The surface this binder covered was a patch of hydrophobic and aromatic side chains, bordered by polar and acidic ones, on an endonuclease from Gammaproteobacteria. All structures here were computed, and every verdict on binding came from prediction, not measurement.

Target: MRLLGLLLLVSTVGAVQAESHVIERQYDGFNLWIDCDLRGHVMYKYTLEKDLYDLDRINKFTLAQDVPAECQQLSTDTYKVNDVSTYDRGHGVPFNHMEHTVKAARQTNYMVNVWPQHRDLNRGAMLRTERIADCYRDLGSVTVYGGIIKGATPTNTDYLESHGIVTPGYFWKVLIRKKNAIAWILPNGPGISKSKLDDYIVSVKNLESIIGYVFPAPEEVKAVKPSRSWIIPELCGWE

Starting minibinder, 79 residues: MRDRLRVLLVELDVSTLDADALKALIDEAKKSLGKPKSSLIRNKDDGSVSEVVAIAMRNKDGKLVVDIFDGRGSARITL

In silico complex, binder last:
């Protein structure tokens, strides 16, 4: 140590750059796992209880004050290429699931909770997954996990210069309710409509093997690929 | 919780998978663009059998590509 190693050890300490840096943030009603190399969440988790709240939409997107600058996007602007917005600022944790406080609602608009999400997906199949959770929360708590899969190759790099991020290849979501669970892997592209949501169902077990996370549901439920998504009850008023 | 997140998956060397099973899975994925297809595929390196997921899509240039995931990594194959 004192001979050669002290100076050489100090000199070599900063050489490791290959490993991913994932930090956790706990907000008012949800958790994010943020990858500092990707500058956004890779997973989120929250639990919905009975819906007792309603807030007016807050449209301002911000950087998170509690997140290092290297771990988040370079801009809060909409995702445009030549004035065309093919991709929305797509929430991970939706605004209308975090309406119990103004603070919680504003925290959903942190850019670490936002990815470029194709408008067909965000306004289609993804929205239907949010509506399913929103309807079932009144019948008992619903735990929601979700995140991205970048894939070996991202969908595009259109926002790399402006926002410091790649466009994710896929989004995934798991709903857990009582002893039931359902999962989807949703491509980040055109034509992913509400009516096609069931096409994207995967078993929870498949998703676990892909992302390396073990979800808290019965093993027999996780092994089965359901043939359809949970039905939205007529009383919910979404359909 | 205990398990390490793998959302930053490394590149998968698809040659470690049983070639005939992988081809069959890719052929199924091509029939239904955007829809995840899965099958149990043997890993030739250690003999284990795992679920492999394939999703076929068209990229921005109109070329057919297939993403392959096996829990250790991912790969994109341009067809």
């Amino acid at each position: 140590m004192r001979l050669l190693g002290l100076l050489l050890l100090v000199s070599t300490v900063g050489a490791v750059q290959a490993e991913s840096h994932v930090i956790e943030r706990q907000y008012d009603g949800f958790n994010l796992w943020i990858d500092c190399d990707l500058r956004g969440h890779v997973m989120y988790k929250y639990t919905l209880e009975k819906d007792l709240y309603d807030l007016d939409r807050i449209n301002k997107f911000t950087l998170a004050q509690d997140v290092p600058a290297e771990c988040q996007q370079l801009s809060t602007d909409t995702y445009k290429v030549n004035d065309v917005s093919t991709y929305d600022r797509g929430h991970g944790v939706p605004f209308n699931h975090m309406e119990h406080t103004v603070k919680a609602a504003r925290q959903t608009n942190y850019m670490v909770n936002v990815w470029p999400q194709h408008r067909d997906l965000n306004r289609g199949a993804m929205l239907r997954t949010e509506r399913i959770a929103d309807c079932y929360r009144d019948l008992g708590s619903v735990t929601v996990y979700g995140g991205i899969i970048k894939g070996a190759t991202p969908t595009n790099t259109d926002y790399l210069e402006s926002h410091g991020i790649v466009t994710p290849g896929y989004f995934w979501k798991v709903l857990i309710r009582k002893k039931n669970a359902i999962a989807w892997i949703l491509p980040n592209g055109p034509g992913i409509s509400k009516s096609k949501l069931d096409d994207y169902i995967v078993s929870v077990k498949n998703l676990e093997s892909i992302i390396g996370y073990v979800f808290p549901a019965p093993e027999e439920v996780k092994a089965v690929k359901p043939s359809r998504s949970w039905i939205i009850p007529e009383l919910c008023g979404w359909e | 919780m205990r398990d390490r997140l793998r959302v930053l998956l490394v590149e998968l060397d698809v040659s470690t998978l049983d070639a005939d099973a992988l081809k069959a899975l890719i052929d199924e994925a091509k029939k239904s663009l955007g829809k995840p297809k899965s099958s149990l595929i043997r890993n030739k390196d250690d003999g284990s059998v795992s679920e492999v997921v394939a999703i076929a899509m068209r990229n921005k240039d109109g070329k057919l590509v297939v993403d392959i995931f096996d829990g250790r990594g991912s790969a994109r194959i341009t067809l």

Initially, the binder's second and third strands laid V53, I55, D67 and F69 across target I149, Y170, N206 and I210. In a binder loop, K35 formed a salt bridge with target D199, while P36 rested against target Y200 and V202. Near the binder's N-terminus, L5 met target W33, M43 and Y213, and V7 met target V42.

With V7->M and P36->N swapped in, the first candidate ended up a far weaker predicted binder. It could not be placed reliably, leaving no new contacts to compare. Trading a rigid, nonpolar proline for asparagine beside target Y200 and V202 may have hurt, but so may the longer methionine at target V42. The starting sequence remained the working design.

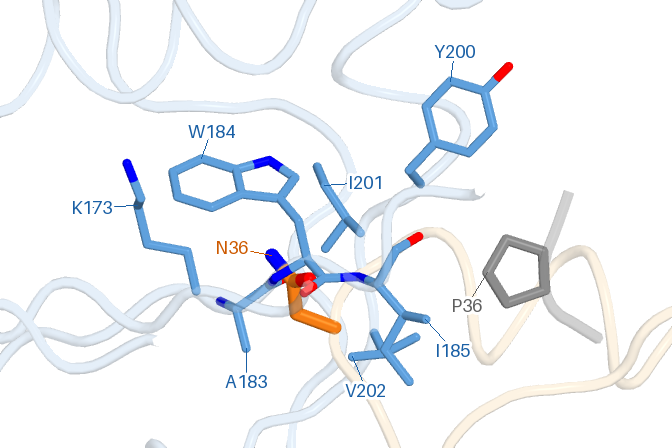
P36->N overlaid on the earlier pose near target I185, Y200 and V202, with the old side chain gray, the new one orange and target residues blue. Throughout, dashed lines are the polar contacts of just the one model drawn; the text goes by what most predictions agree on, which may be fewer bonds.

The short version for V53->L with F69->M: likely better binding. On the second strand, leucine kept valine's contact with target I210 but lost N206. On the third, methionine kept target I149 and Y170 but lost I210. These side chains may have fitted the hydrophobic patch more comfortably, though neither was tested alone. Both entered the working design.

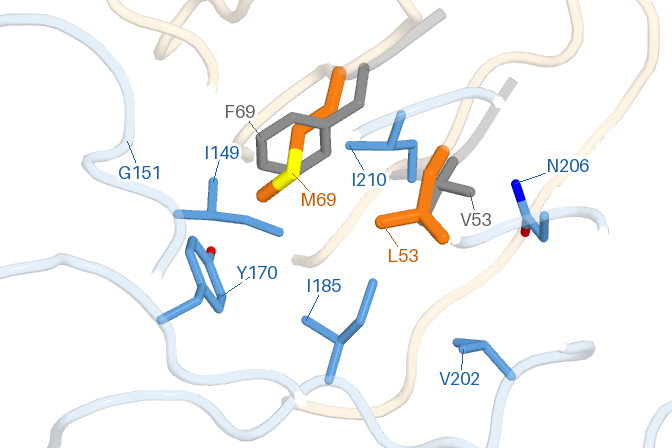
V53->L and F69->M among target I149, Y170, N206 and I210.

The candidate carrying E11->L was predicted to underperform the working design by a wide margin. This loop glutamate had only grazed target T153, and leucine found no lasting partner as the binder shifted position. So faint a contact hardly explained the loss. E11 stayed.

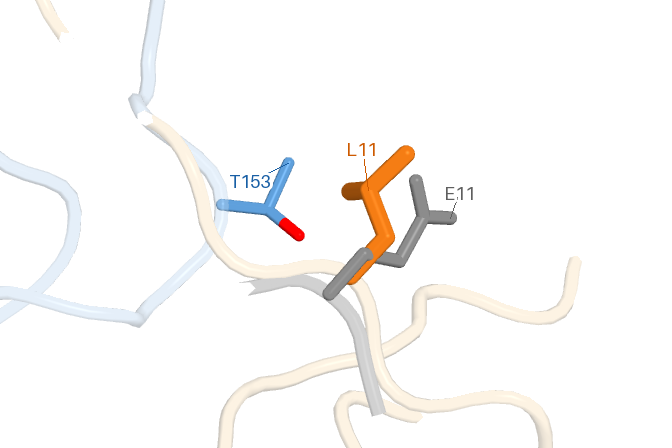
E11->L beside target T153.

The next change was D67->S, and the modelled hold on the target was looser. Like aspartate, serine on the third strand hydrogen-bonded to target Y170 and lay against it, and binder R4 even gained contact with target G212. Aspartate's charge or reach may have mattered, but the contacts did not show why. D67 was retained.

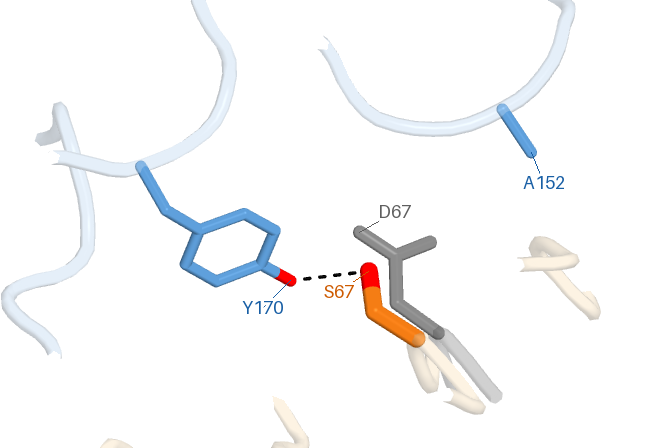
D67->S with target A152 and Y170.

D70->L rendered the binder stickier toward the target in the prediction. The third-strand aspartate had brushed target S209 and I210, whereas leucine made no consistent contact. Elsewhere, binder R6 gained a salt bridge with target E19, so the benefit was possibly indirect. L70 joined the working design.

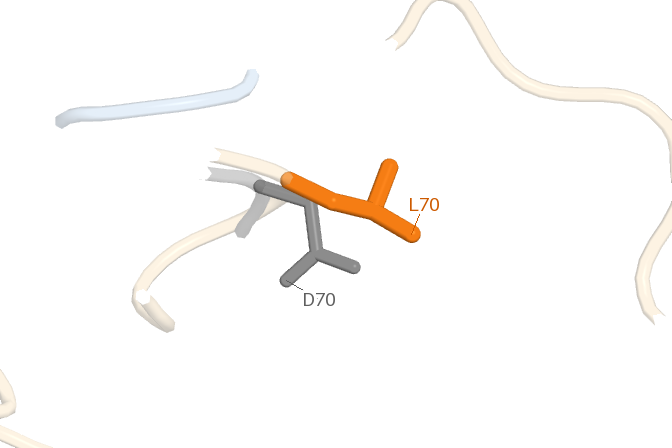
D70->L, with no target residue near enough to draw.

The calculations indicated that P36->M strongly disfavored complex formation. Proline had nestled against target Y200 and V202, and the methionine candidate had no dependable placement. Since methionine is also nonpolar, the ring's shape or its restraint on the loop probably mattered. The swap was dropped.

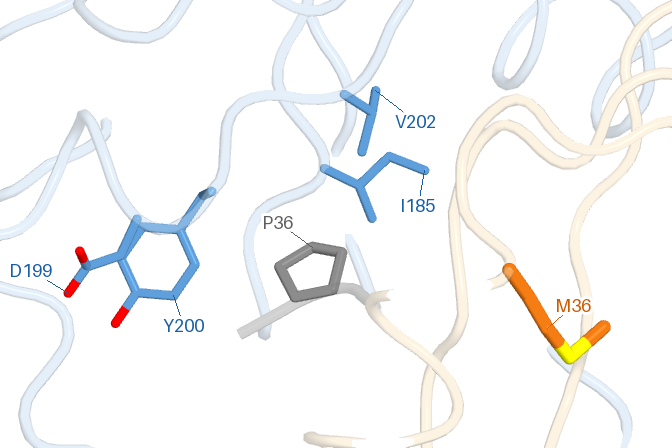
P36->M overlaid on the earlier pose, near target I185, D199, Y200 and V202.

Swapping in V10->A and D67->F left a much weaker predicted binder, with no trustworthy arrangement on the target. Loop residue V10 had lacked a regular partner, while D67 had donated no bulk to speak of but hydrogen-bonded to target Y170, which a phenylalanine side chain cannot do in the same way. That made position 67 the likelier culprit, without clearing V10->A. Neither was kept.

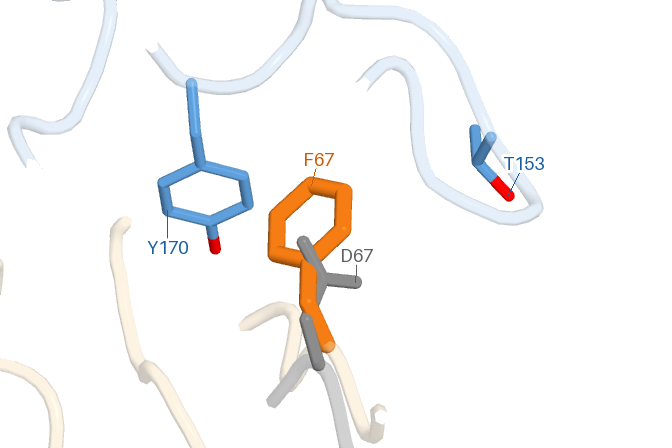
D67->F overlaid on the earlier pose, beside target T153 and Y170.

In short, M69->Q likely meant far worse binding. In the working design, methionine by then touched target I149, Y170 and I210; with glutamine, the complex became uncertain. The two are similar in length, suggesting that a polar amide suited this greasy spot poorly. M69 stayed.

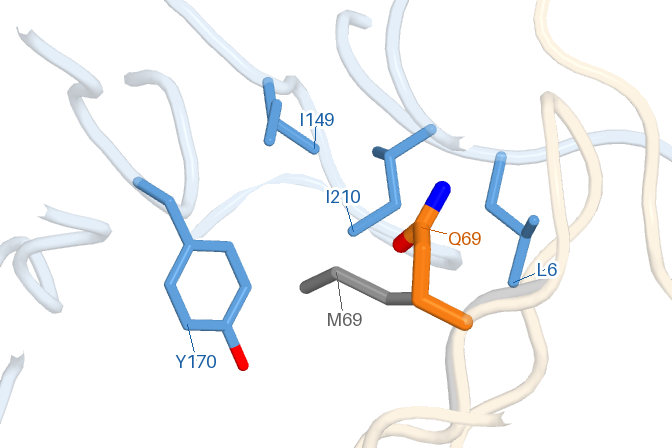
M69->Q among target I149, Y170 and I210.

A binder bearing L9->F and D67->R fell far short of the working design in predicted binding, and its placement was unresolved. Loop residue L9 had made no stable contact. Arginine reversed the charge and added length where D67 met target Y170, a plausible but unisolated cause. Both swaps were discarded.

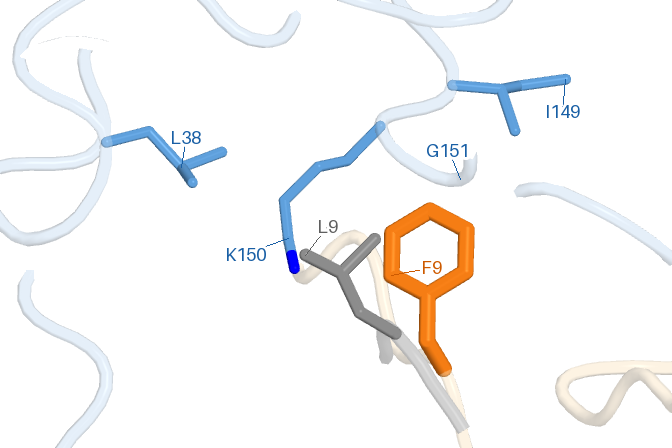
L9->F near target L38, I149, K150 and G151.

Change: L8->R with R76->S. Expected hold on the target: much looser. By this stage, loop residue L8 only skimmed target A18, while fourth-strand R76 leaned on target T153. No credible complex emerged, so the added loop charge and the shortened strand side chain both remained suspects. Neither was carried forward.

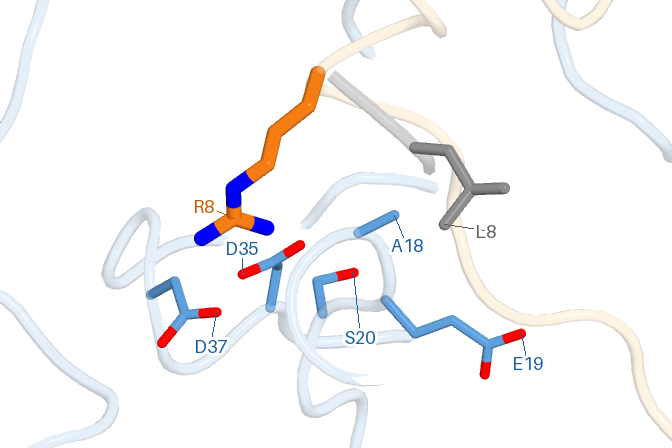
L8->R overlaid on the earlier pose, near target A18, E19, D35 and D37.

Together, M1->E and S74->W made the modelled binder far less sticky, with no clear docking position. M1 no longer had a consistent partner, but fourth-strand S74 had hydrogen-bonded to the backbone of target A152. Tryptophan removed that hydroxyl and may have crowded the target loop, although the terminal charge could also have contributed. The pair was rejected.

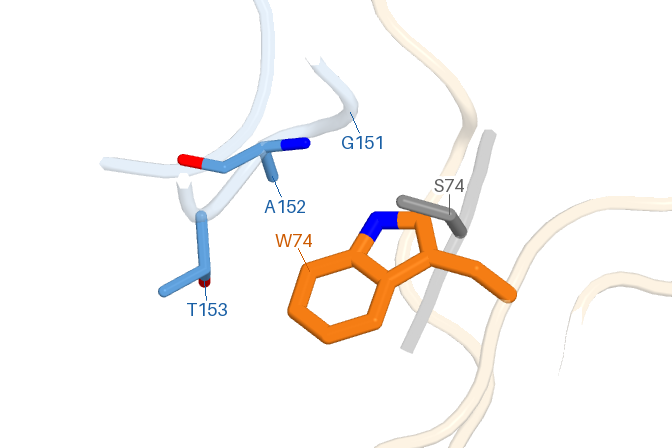
S74->W beside target G151, A152 and T153.

According to the calculations, G34->S with I55->G weighed heavily against complex formation. Loop residue G34 had lightly touched target P187 and Y200, and I55 had pressed against target Y170. The new contacts could not be established. Glycine at 55 removed a hydrophobic side chain and may have loosened the second strand, but serine's share was unknown. Both were set aside.

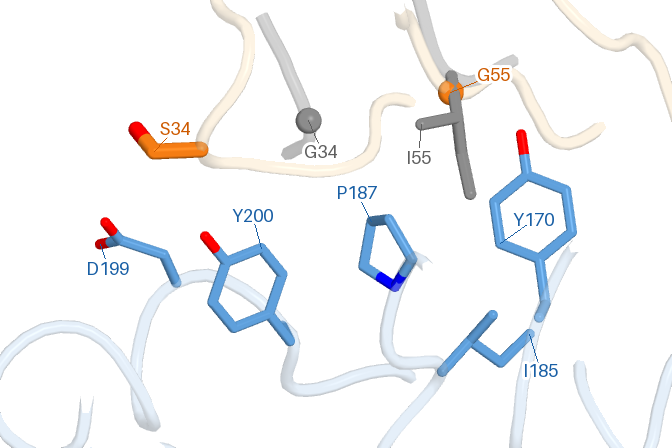
G34->S and I55->G overlaid on the earlier pose, near target Y170, P187 and Y200.

With G34->L and D67->I swapped in, the binder ended up far weaker by prediction and lacked a convincing pose. Isoleucine could not reproduce aspartate's hydrogen bond to target Y170, while leucine added bulk near target P187 and Y200. Either could have done the damage, and the working design was unchanged.

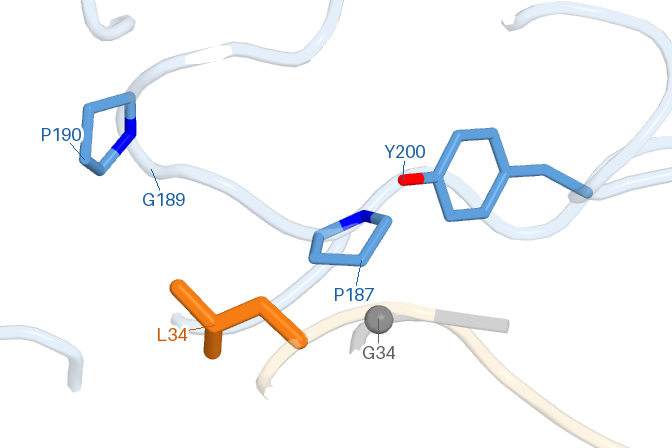
G34->L near target P187, P190 and Y200.

The short version for M69->L: likely worse binding. Leucine held on to target I210 but lost I149 and Y170, and a regained backbone hydrogen bond between binder R6 and target I211 evidently did not compensate. Unbranched methionine seemed better able to span the patch, and it was kept.

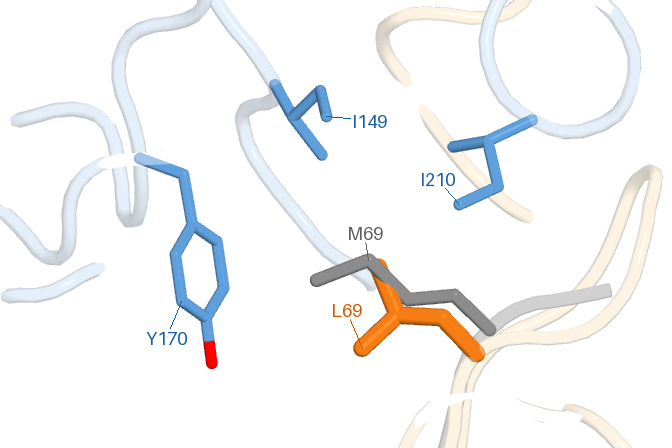
M69->L with target I149, Y170 and I210.

The candidate carrying L5->N roughly matched the working design in predicted binding. Leucine had sat against target W33, M43 and Y213, whereas asparagine made no persistent contact and the binder moved. The contacts did not explain why losing that hydrophobic packing cost so little. L5 remained.

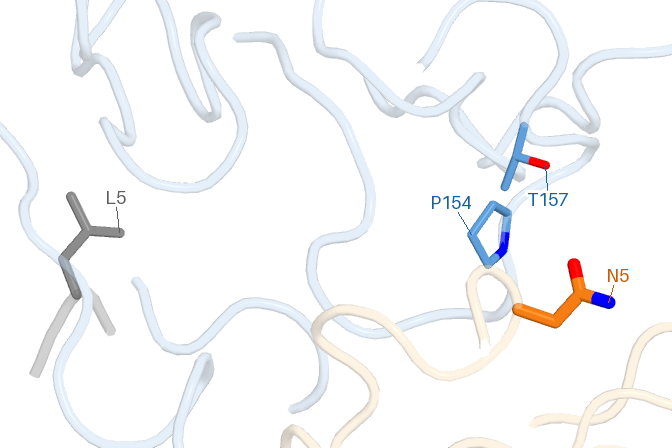
L5->N, with the old binder overlaid on the new pose, near target P154 and T157.

The change to R4->S left the computed hold on the target much looser. This loop arginine had made only glancing contact with target I211 and G212, yet the serine candidate could not be positioned with confidence. Those contacts offered no good explanation. R4 stayed.

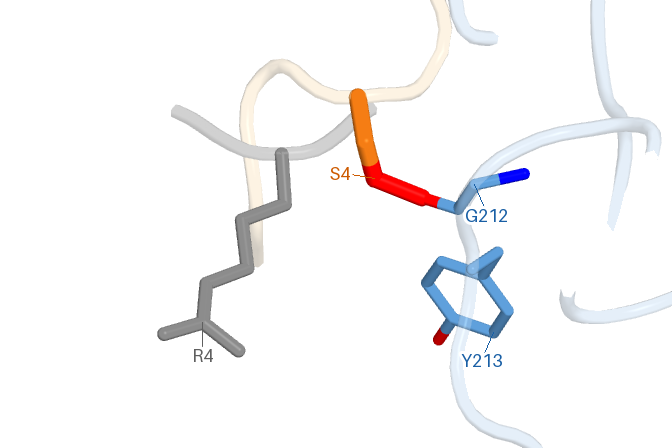
R4->S near target G212 and Y213.

G34->N with M57->Q rendered the binder stickier in the model. Where glycine had merely brushed target P187 and Y200, asparagine settled against P187 and I192. On the second strand, methionine had been resting on target Y170, and glutamine hydrogen-bonded to it instead. Fuller loop packing, the new polar bond or both could have helped. Both swaps were adopted.

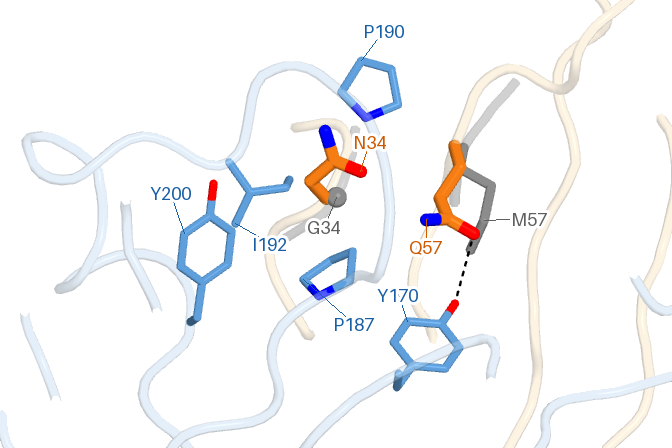
G34->N and M57->Q among target Y170, P187, I192 and Y200.

That candidate was the best overall, combining G34->N, V53->L, M57->Q, F69->M and D70->L. Its predicted binding was far better than the starting binder's, and its interface was modelled with confidence.

Final sequence: MRDRLRVLLVELDVSTLDADALKALIDEAKKSLNKPKSSLIRNKDDGSVSEVLAIAQRNKDGKLVVDIMLGRGSARITL

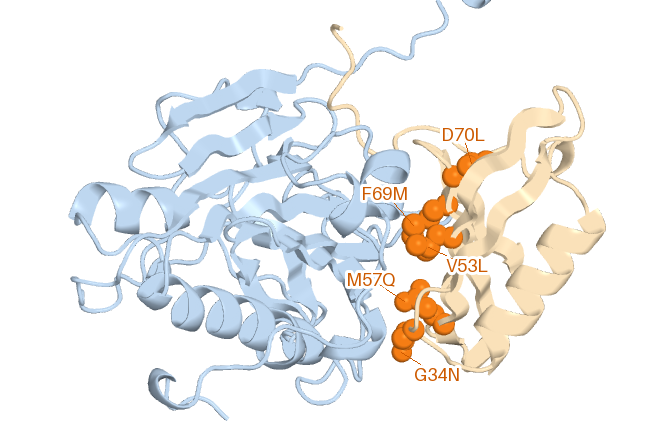
The whole final complex, with the target pale blue, the binder pale orange and side chains that differ from the start as orange spheres.

For this target, the predictions favored a binder built around target Y170, with binder D67 and Q57 supplying hydrogen bonds and I55 and M69 supplying nonpolar packing. At 69, flexible methionine also reached target I149 and I210, and it beat both branched leucine and polar glutamine. At 67, aspartate beat serine, and every candidate with a hydrophobic or positive residue there fared far worse, although each carried another swap.

Around that center, the favored design placed aliphatic L53 on target I210, P36 on target Y200 and V202, the amide of N34 by target P187 and I192, and the small hydroxyl of S74 at the backbone of target A152. Of these, only P36 was tested alone. Binder K60 added a salt bridge with target D158, while L5's hydrophobic contacts appeared dispensable. The predictions argued against replacing P36, putting a polar amide at 69 or giving up D67, and against assuming that lightly engaged binder residues such as R4 and E11 were free to change.